Side chain by side chain: a minibinder for a bacterial Rieske protein

The target was a bacterial Rieske domain-containing protein, from a family known for carrying an iron-sulfur cluster.

Target sequence: MTKIKLGPADFAEREMRGYEVGKRNVCIAKIHGRYKGLDDWCNHAGCLLSGGRIEDNMVVCPCHEVGFDMDTGKNETSPGVCDDQPTVSVEVQDGALVVELPDNT

The starting design was a helical minibinder of 87 residues: MEEKIKKWLEENLPELKEKIREVIKEFKEGKLSYFQLHENFNGEFFKLEEKYLRENKPSEEELRIFWKLLFELRKKLWEEVEKIVEQ

Co-folded model of the target and the binder:
Amino acid sequence: MTKIKLGPADFAEREMRGYEVGKRNVCIAKIHGRYKGLDDWCNHAGCLLSGGRIEDNMVVCPCHEVGFDMDTGKNETSPGVCDDQPTVSVEVQDGALVVELPDNT
Amino acid sequence: MEEKIKKWLEENLPELKEKIREVIKEFKEGKLSYFQLHENFNGEFFKLEEKYLRENKPSEEELRIFWKLLFELRKKLWEEVEKIVEQ
């Protein structure tokens, strides 16, 4: 696992951004004052989750509206259509977002 | 009807794989970034989805089964693409 600094931790509440990190894309949102991350490529059809919307603690994919819990990646809206979304560990260090990704990113 | 959908996918698989090979070629030639490789790969499945909708006009229940099968196939084929491009 490798820690990667992405950018400033300056999101508004419910703001969501996508980040290209090597071969991966990471979706990060601020929900109830906490930063949460998922793989940005929707596990259903491969649309970017960061192009969608936040409903409570869930990101809703813009293409087929599959919703995933931002803490667990659990497919809340459409179980059986696709697997849960991979989570990405996010923390704030010195005012910056830092994610932990596999070494072969 | 799951068997109908599987047969349709099998009939379209050779052309889909050829399109995927073309995307891989463009990436290896330096014409695509890794993001674009992934994006263009996914695009071939959206084109196939559009074709299915046009040809079959499925009910909502049939469409959900089609999505499941199509995007499970996408996941498997993407894993193969990853192995090819990471060598």
């Amino acid at each position: 696992m490798t820690k990667i600094k992405l950018g400033p931790a300056d999101f508004a509440e419910r703001e969501m951004r996508g980040y290209e990190v090597g071969k991966r894309n990471v979706c990060i949102a601020k929900i109830h004052g906490r930063y949460k991350g998922l793989d940005d490529w929707c596990n259903h059809a491969g649309c970017l989750l960061s192009g969608g919307r936040i409903e409570d603690n869930m990101v809703v994919c813009p293409c087929h509206e599959v919703g995933f819990d931002m803490d667990t990646g659990k497919n809340e809206t459409s179980p059986g259509v696709c697997d849960d979304q991979p989570t990405v560990s996010v923390e704030v260090q010195d005012g910056a977002l830092v994610v932990e990704l596999p070494d072969n990113t | 009807m799951e068997e109908k959908i599987k047969k349709w996918l099998e009939e379209n698989l050779p052309e889909l794989k050829e399109k995927i090979r073309e995307v891989i070629k463009e990436f290896k030639e330096g014409k695509l970034s890794y993001f674009q490789l992934h994006e263009n790969f996914n695009g071939e499945f959206f084109k196939l989805e559009e074709k299915y909708l046009r040809e079959n006009k499925p009910s909502e229940e049939e469409l959900r089964i089609f999505w499941k099968l199509l995007f499970e196939l996408r996941k498997k084929l993407w894993e193969e693409v990853e192995k090819i491009v990471e060598q």

The site was mostly loops, taking in the target's W41 through L48, C63 and H64, and a stretch from S78 to D83. Beside these lay E20 and N25, on strands, and K23 in the loop between them. Each trial altered the best design so far, the running best. All structures and outcomes here were computed by a model, not measured.

The first trial, Y34→R/F35→W/E49→L/K68→L, left the design far less likely to bind, by the model. On the binder's second helix, Y34 had rested against the target's K23, F35 had covered E20, N25, W41 and L48, and E49 had hydrogen-bonded to H64. K68, on the third helix, had only grazed G80 and V81. The variant could not be placed reliably, so no single substitution could be blamed.

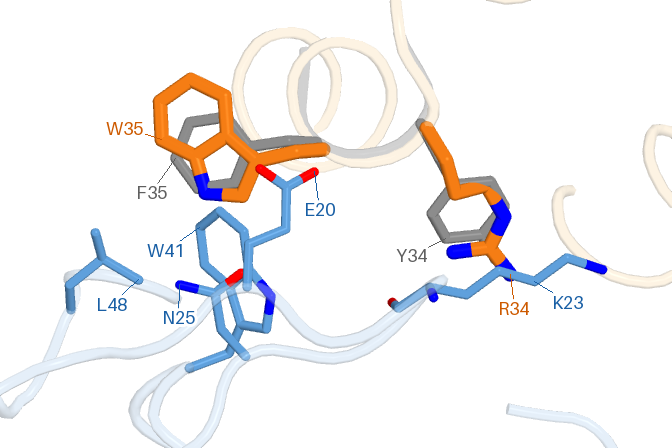
F35→W and Y34→R laid onto the earlier design's pose near target E20, K23, N25, W41 and L48, with old side chains gray, new ones orange and target residues blue. Here and below, any dashes link polar atoms that lie close in one sampled model; some don't hold up in repeat predictions, and the text doesn't count them.

F71→Y, on the third helix, raised the predicted likelihood of binding. The phenylalanine had lain against the target's H44, A45 and H64, whereas the tyrosine met N43, C82 and D83 and hydrogen-bonded to D83. The binder's F46, already against A45 and C47, now also reached C63 and H64. The added hydroxyl plausibly gave the ring a polar anchor on the acidic D83. This became the running best.

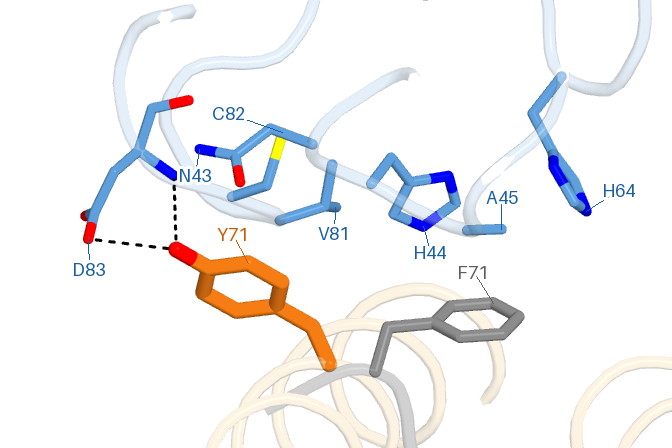
F71→Y with target N43, H44, A45, H64, C82 and D83.

With R74→A, the model judged binding far less likely. From the third helix, the arginine had hydrogen-bonded to the backbone of the target's N43 and H44 and leaned on A45. Alanine made no lasting contact, presumably because it has neither the reach nor the side-chain hydrogen-bond donors to engage that loop.

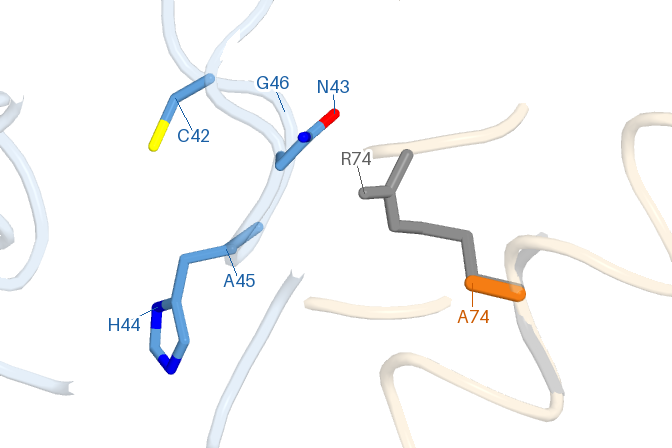
R74→A beside target N43, H44 and A45.

F35→V made the design less likely to bind in the model. Valine kept the target's E20 and W41 but lost N25 and L48, suggesting that a short, branched side chain could not span the patch the ring had covered.

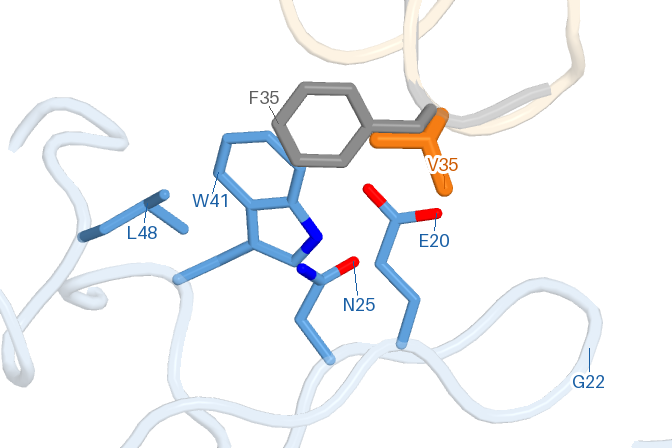
F35→V with target E20, N25, W41 and L48.

Next came R64→G/Y71→F/R74→L/E86→I, and the predicted chance of binding fell steeply. The substitutions removed the groups through which Y71 had bonded to the target's D83, R74 to the loop backbone, and E86, in the binder's tail, to K23. R64, on the third helix, had only brushed V81. No dependable pose emerged. The earlier trials made positions 71 and 74 reasonable suspects, without separating their effects.

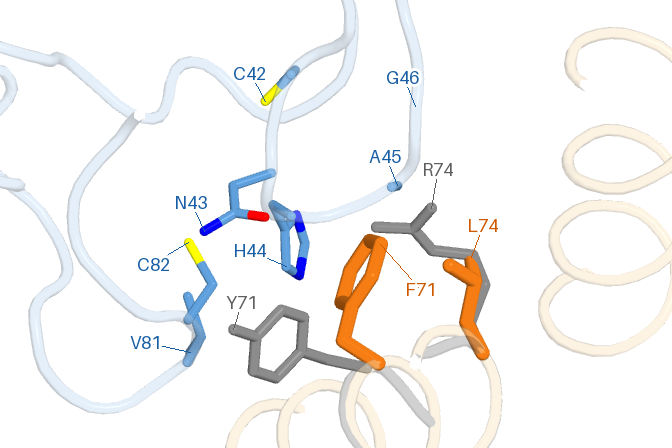
Y71→F and R74→L laid onto the earlier design's pose near target N43, H44, A45 and C82.

W67→Q lowered the modelled likelihood of binding. This third-helix tryptophan had packed against the target's H44, H64 and V81, and glutamine retained H44 and V81 but not H64. A broad aromatic face probably suited the neighboring histidine rings better than a slim amide did.

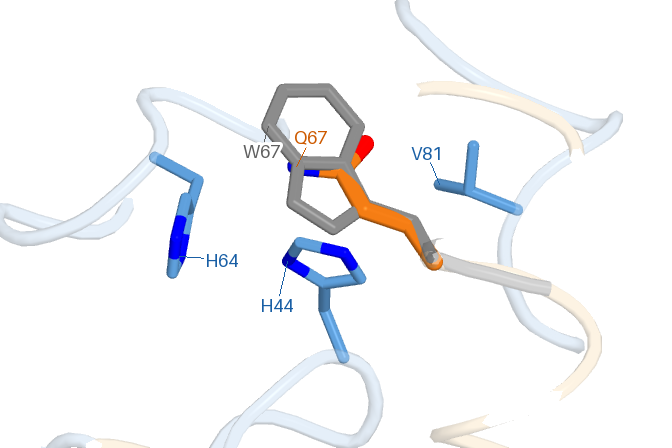
W67→Q with target H44, H64 and V81.

After R74→T, the design was less likely to bind, by the model. The bonds to the target's N43 and H44 backbone went, as did the contact with A45. Threonine can donate a hydrogen bond, but its hydroxyl apparently sat too close to the helix to reach the loop.

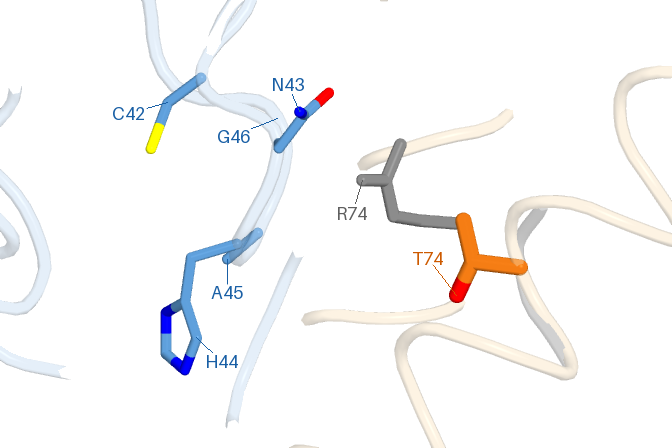
R74→T beside target N43, H44 and A45.

R74→H also reduced the predicted chance of binding. Histidine, though larger than threonine, found no stable contact with the target either. Arginine's length and its spread of donors seemed to matter more than polarity alone, although the contacts did not explain why alanine had cost more than these two.

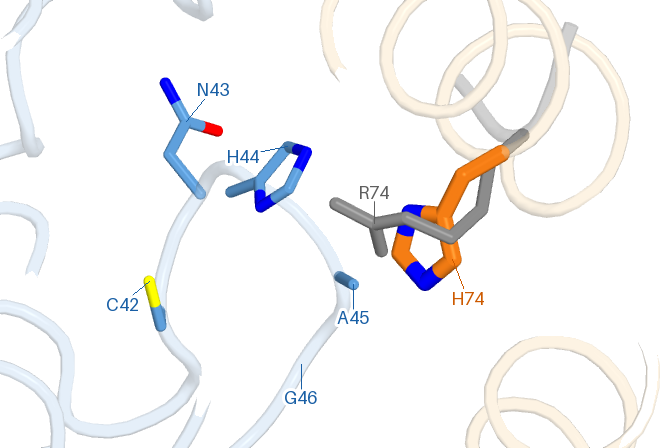
R74→H beside target N43, H44 and A45.

The model rated F35→L far less likely to bind. Like valine, leucine held the target's E20 and W41 and gave up N25 and L48, while the binder's E39 came into contact with W41. Being hydrophobic was evidently not enough here, but the contacts did not account for the size of the drop.

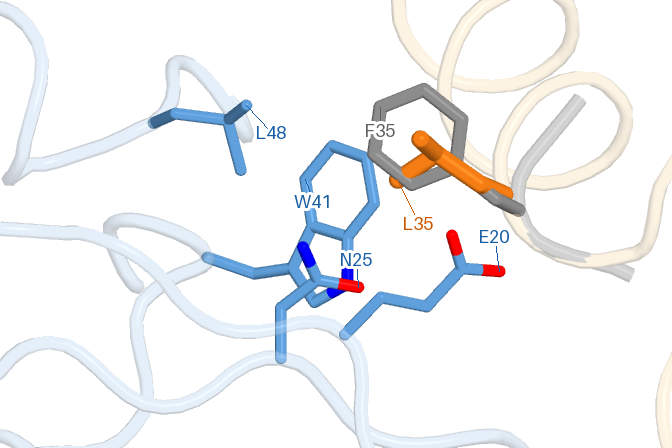
F35→L with target E20, N25, W41 and L48.

H38→Y/K68→A/R74→H/E86→T made predicted binding much less likely. H38, on the second helix, had both packed against and hydrogen-bonded to the target's W41, and K68 had rested on V81. The R74 backbone bonds and the E86 salt bridge to K23 were also at stake. The model found no convincing placement. R74→H had already hurt alone, and the others may have added to the damage.

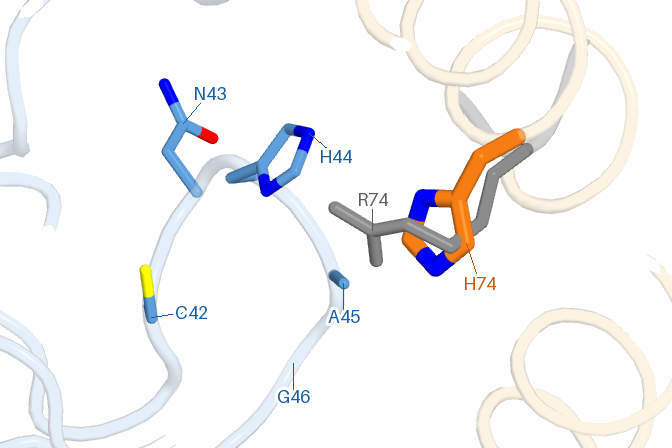
R74→H near target N43, H44 and A45.

K68→R produced a design more likely to bind, by the model. Arginine kept the lysine's contact with the target's V81 and added a salt bridge to D83. Both side chains are positive, so the gain probably came from arginine's longer reach and broader charged tip. The substitution joined Y71 in the running best.

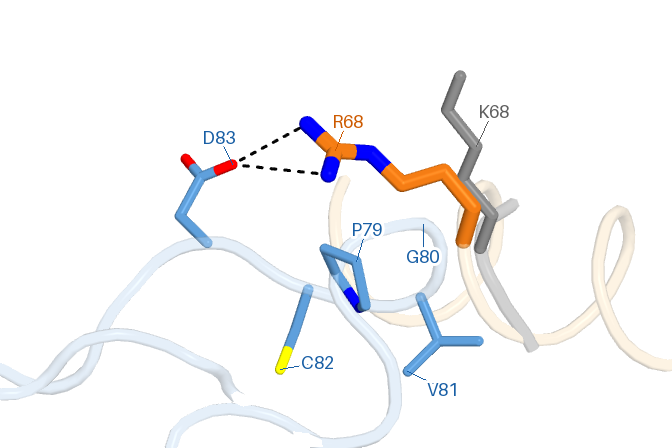
K68→R with target V81 and D83.

With F35→Y/E49→S/R68→I/R74→T, the computed likelihood of binding dropped sharply. These residues had served the whole site: F35 at the patch around the target's W41, E49 at H64, R68 at V81 and D83, and R74 at the loop backbone. With no trustworthy pose and several changes at once, the trial could not show whether position 35 tolerates tyrosine.

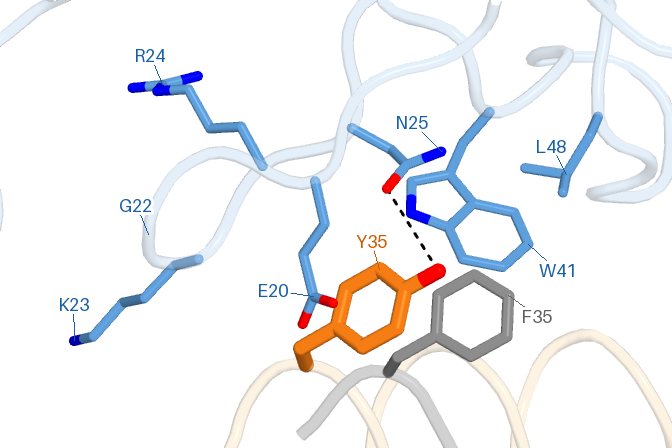
F35→Y near target E20, N25, W41 and L48.

H38→F/F46→Y/R68→I/R74→T came out far less likely to bind in the model, again without a reliable pose. Positions 38, 68 and 74 lost the groups that had made polar bonds to the target. F46, on the second helix, gained a hydroxyl where it had fitted against A45, C47, C63 and H64. That hydroxyl might have been awkward to bury, but R74→T was already unfavorable by itself.

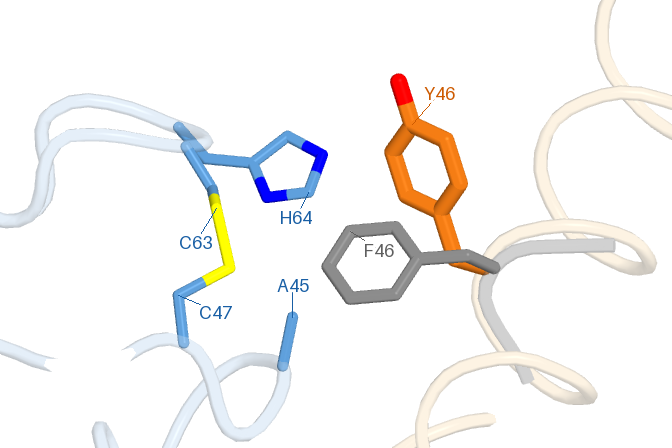
F46→Y near target A45, C47, C63 and H64.

E86→Q left the predicted likelihood of binding about the same. In this running best, the glutamate only skimmed the target's K23, and glutamine did likewise. With no firm salt bridge to lose, removing the charge apparently cost little.

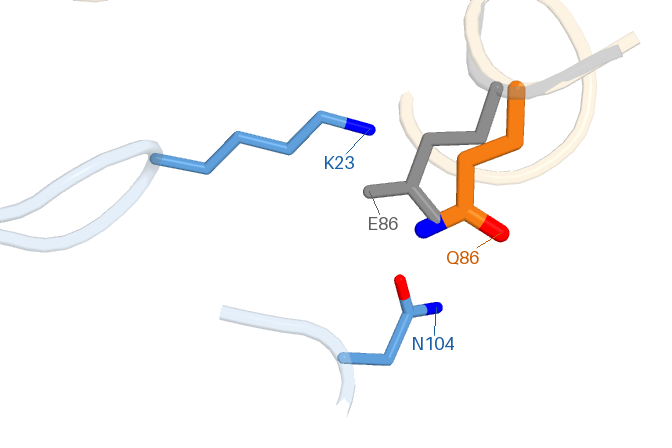
E86→Q beside target K23.

For R64→S, the model found binding about as likely as before. The arginine had by now settled against the target's V81, which serine hardly reached, so this contact seemed dispensable.

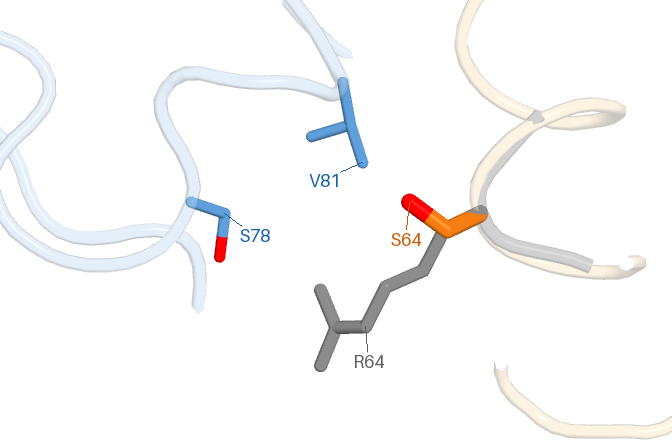
R64→S with target S78 and V81.

F35→K made little difference to the modelled chance of binding, and the running best stood. Lysine touched the target's E20 and W41 but not N25 or L48, and the binder's E39 moved against W41. That was the same pattern as with leucine, so lost packing alone could not explain the outcomes here. A positive charge near the acidic E20 may have compensated, though no salt bridge appeared and the running best had changed since the leucine trial.

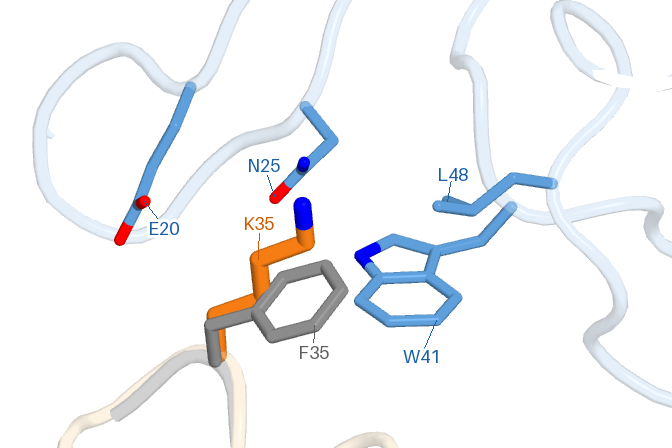
F35→K with target E20, N25, W41 and L48.

Y34→P/F35→M/H38→F/F46→L, all on the second helix, left the design much less likely to bind, by the model. P34 still touched the target's K23, but M35 lost N25 and L48, F38 met W41 without a hydrogen bond, and L46 kept only C47. The binder's N42 also lost its hydrogen bond to the backbone of G46. New contacts from E39 to W41 and Y71 to H44 did not make up the difference. Thinner packing and a proline's strain on the helix could both have contributed.

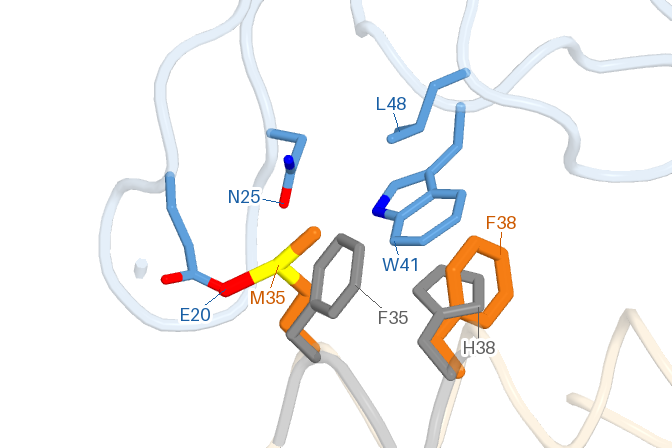
F35→M and H38→F with target E20, N25, W41 and L48.

P14→E/H38→R/E39→K/E86→D increased the predicted likelihood of binding and became the running best. In the binder's tail, D86 formed a salt bridge with the target's K23. R38 packed on W41 without histidine's hydrogen bond, K39 grazed W41 as the glutamate had, and position 14, on the first helix, stayed clear of the target. The salt bridge may have helped, as might removing a proline from a helix, but no substitution was tested alone.

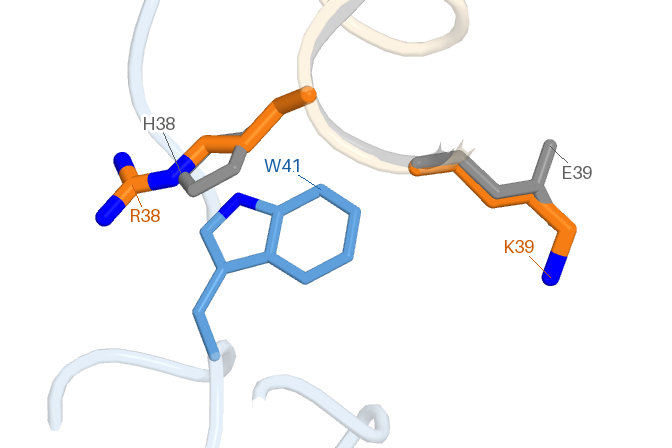
H38→R and E39→K beside target W41.

That design was the best overall, carrying P14→E/H38→R/E39→K/K68→R/F71→Y/E86→D. By the model, it was far more likely to bind than the start, and its interface was predicted with confidence.

Final sequence: MEEKIKKWLEENLEELKEKIREVIKEFKEGKLSYFQLRKNFNGEFFKLEEKYLRENKPSEEELRIFWRLLYELRKKLWEEVEKIVDQ

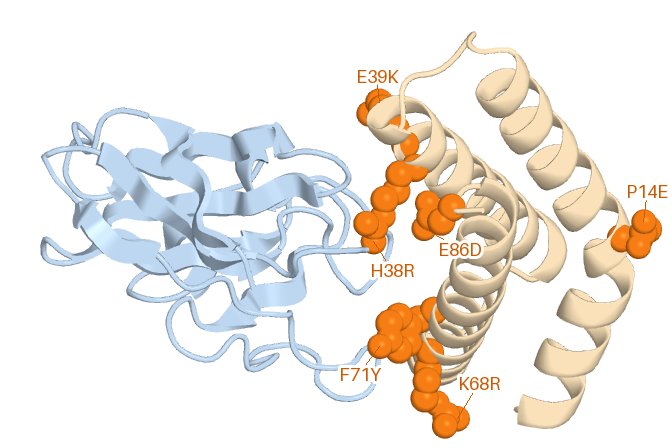
The whole final complex, with the target pale blue, the binder pale orange and side chains that differ from the start as orange spheres.

Against this target, the predictions favor a binder that grips the central loop with long hydrogen-bond donors and flanks it with aromatic rings. The clearest preferences are arginine at binder position 74 for the backbone of the target's N43 and H44, tryptophan at 67 against H44, H64 and V81, and tyrosine at 71 bonding to D83. Arginine is preferred to lysine at 68, beside V81, although its salt bridge to D83 did not persist in the final model. Position 35 does well with phenylalanine across E20, N25, W41 and L48, and tolerates lysine.

Other contacts in the final model were never tested alone: the binder's F46 against A45, C47, C63 and H64, N42 bonding to G46, E49 bonding to H64, K75 pairing with D83, R38 on W41, and Y34 and D86 at K23. Position 64 accepted serine, and 86 glutamine, with little predicted effect. The predictions argue against shorter side chains at 74, valine or leucine at 35, glutamine at 67, and replacing several of these anchors at once.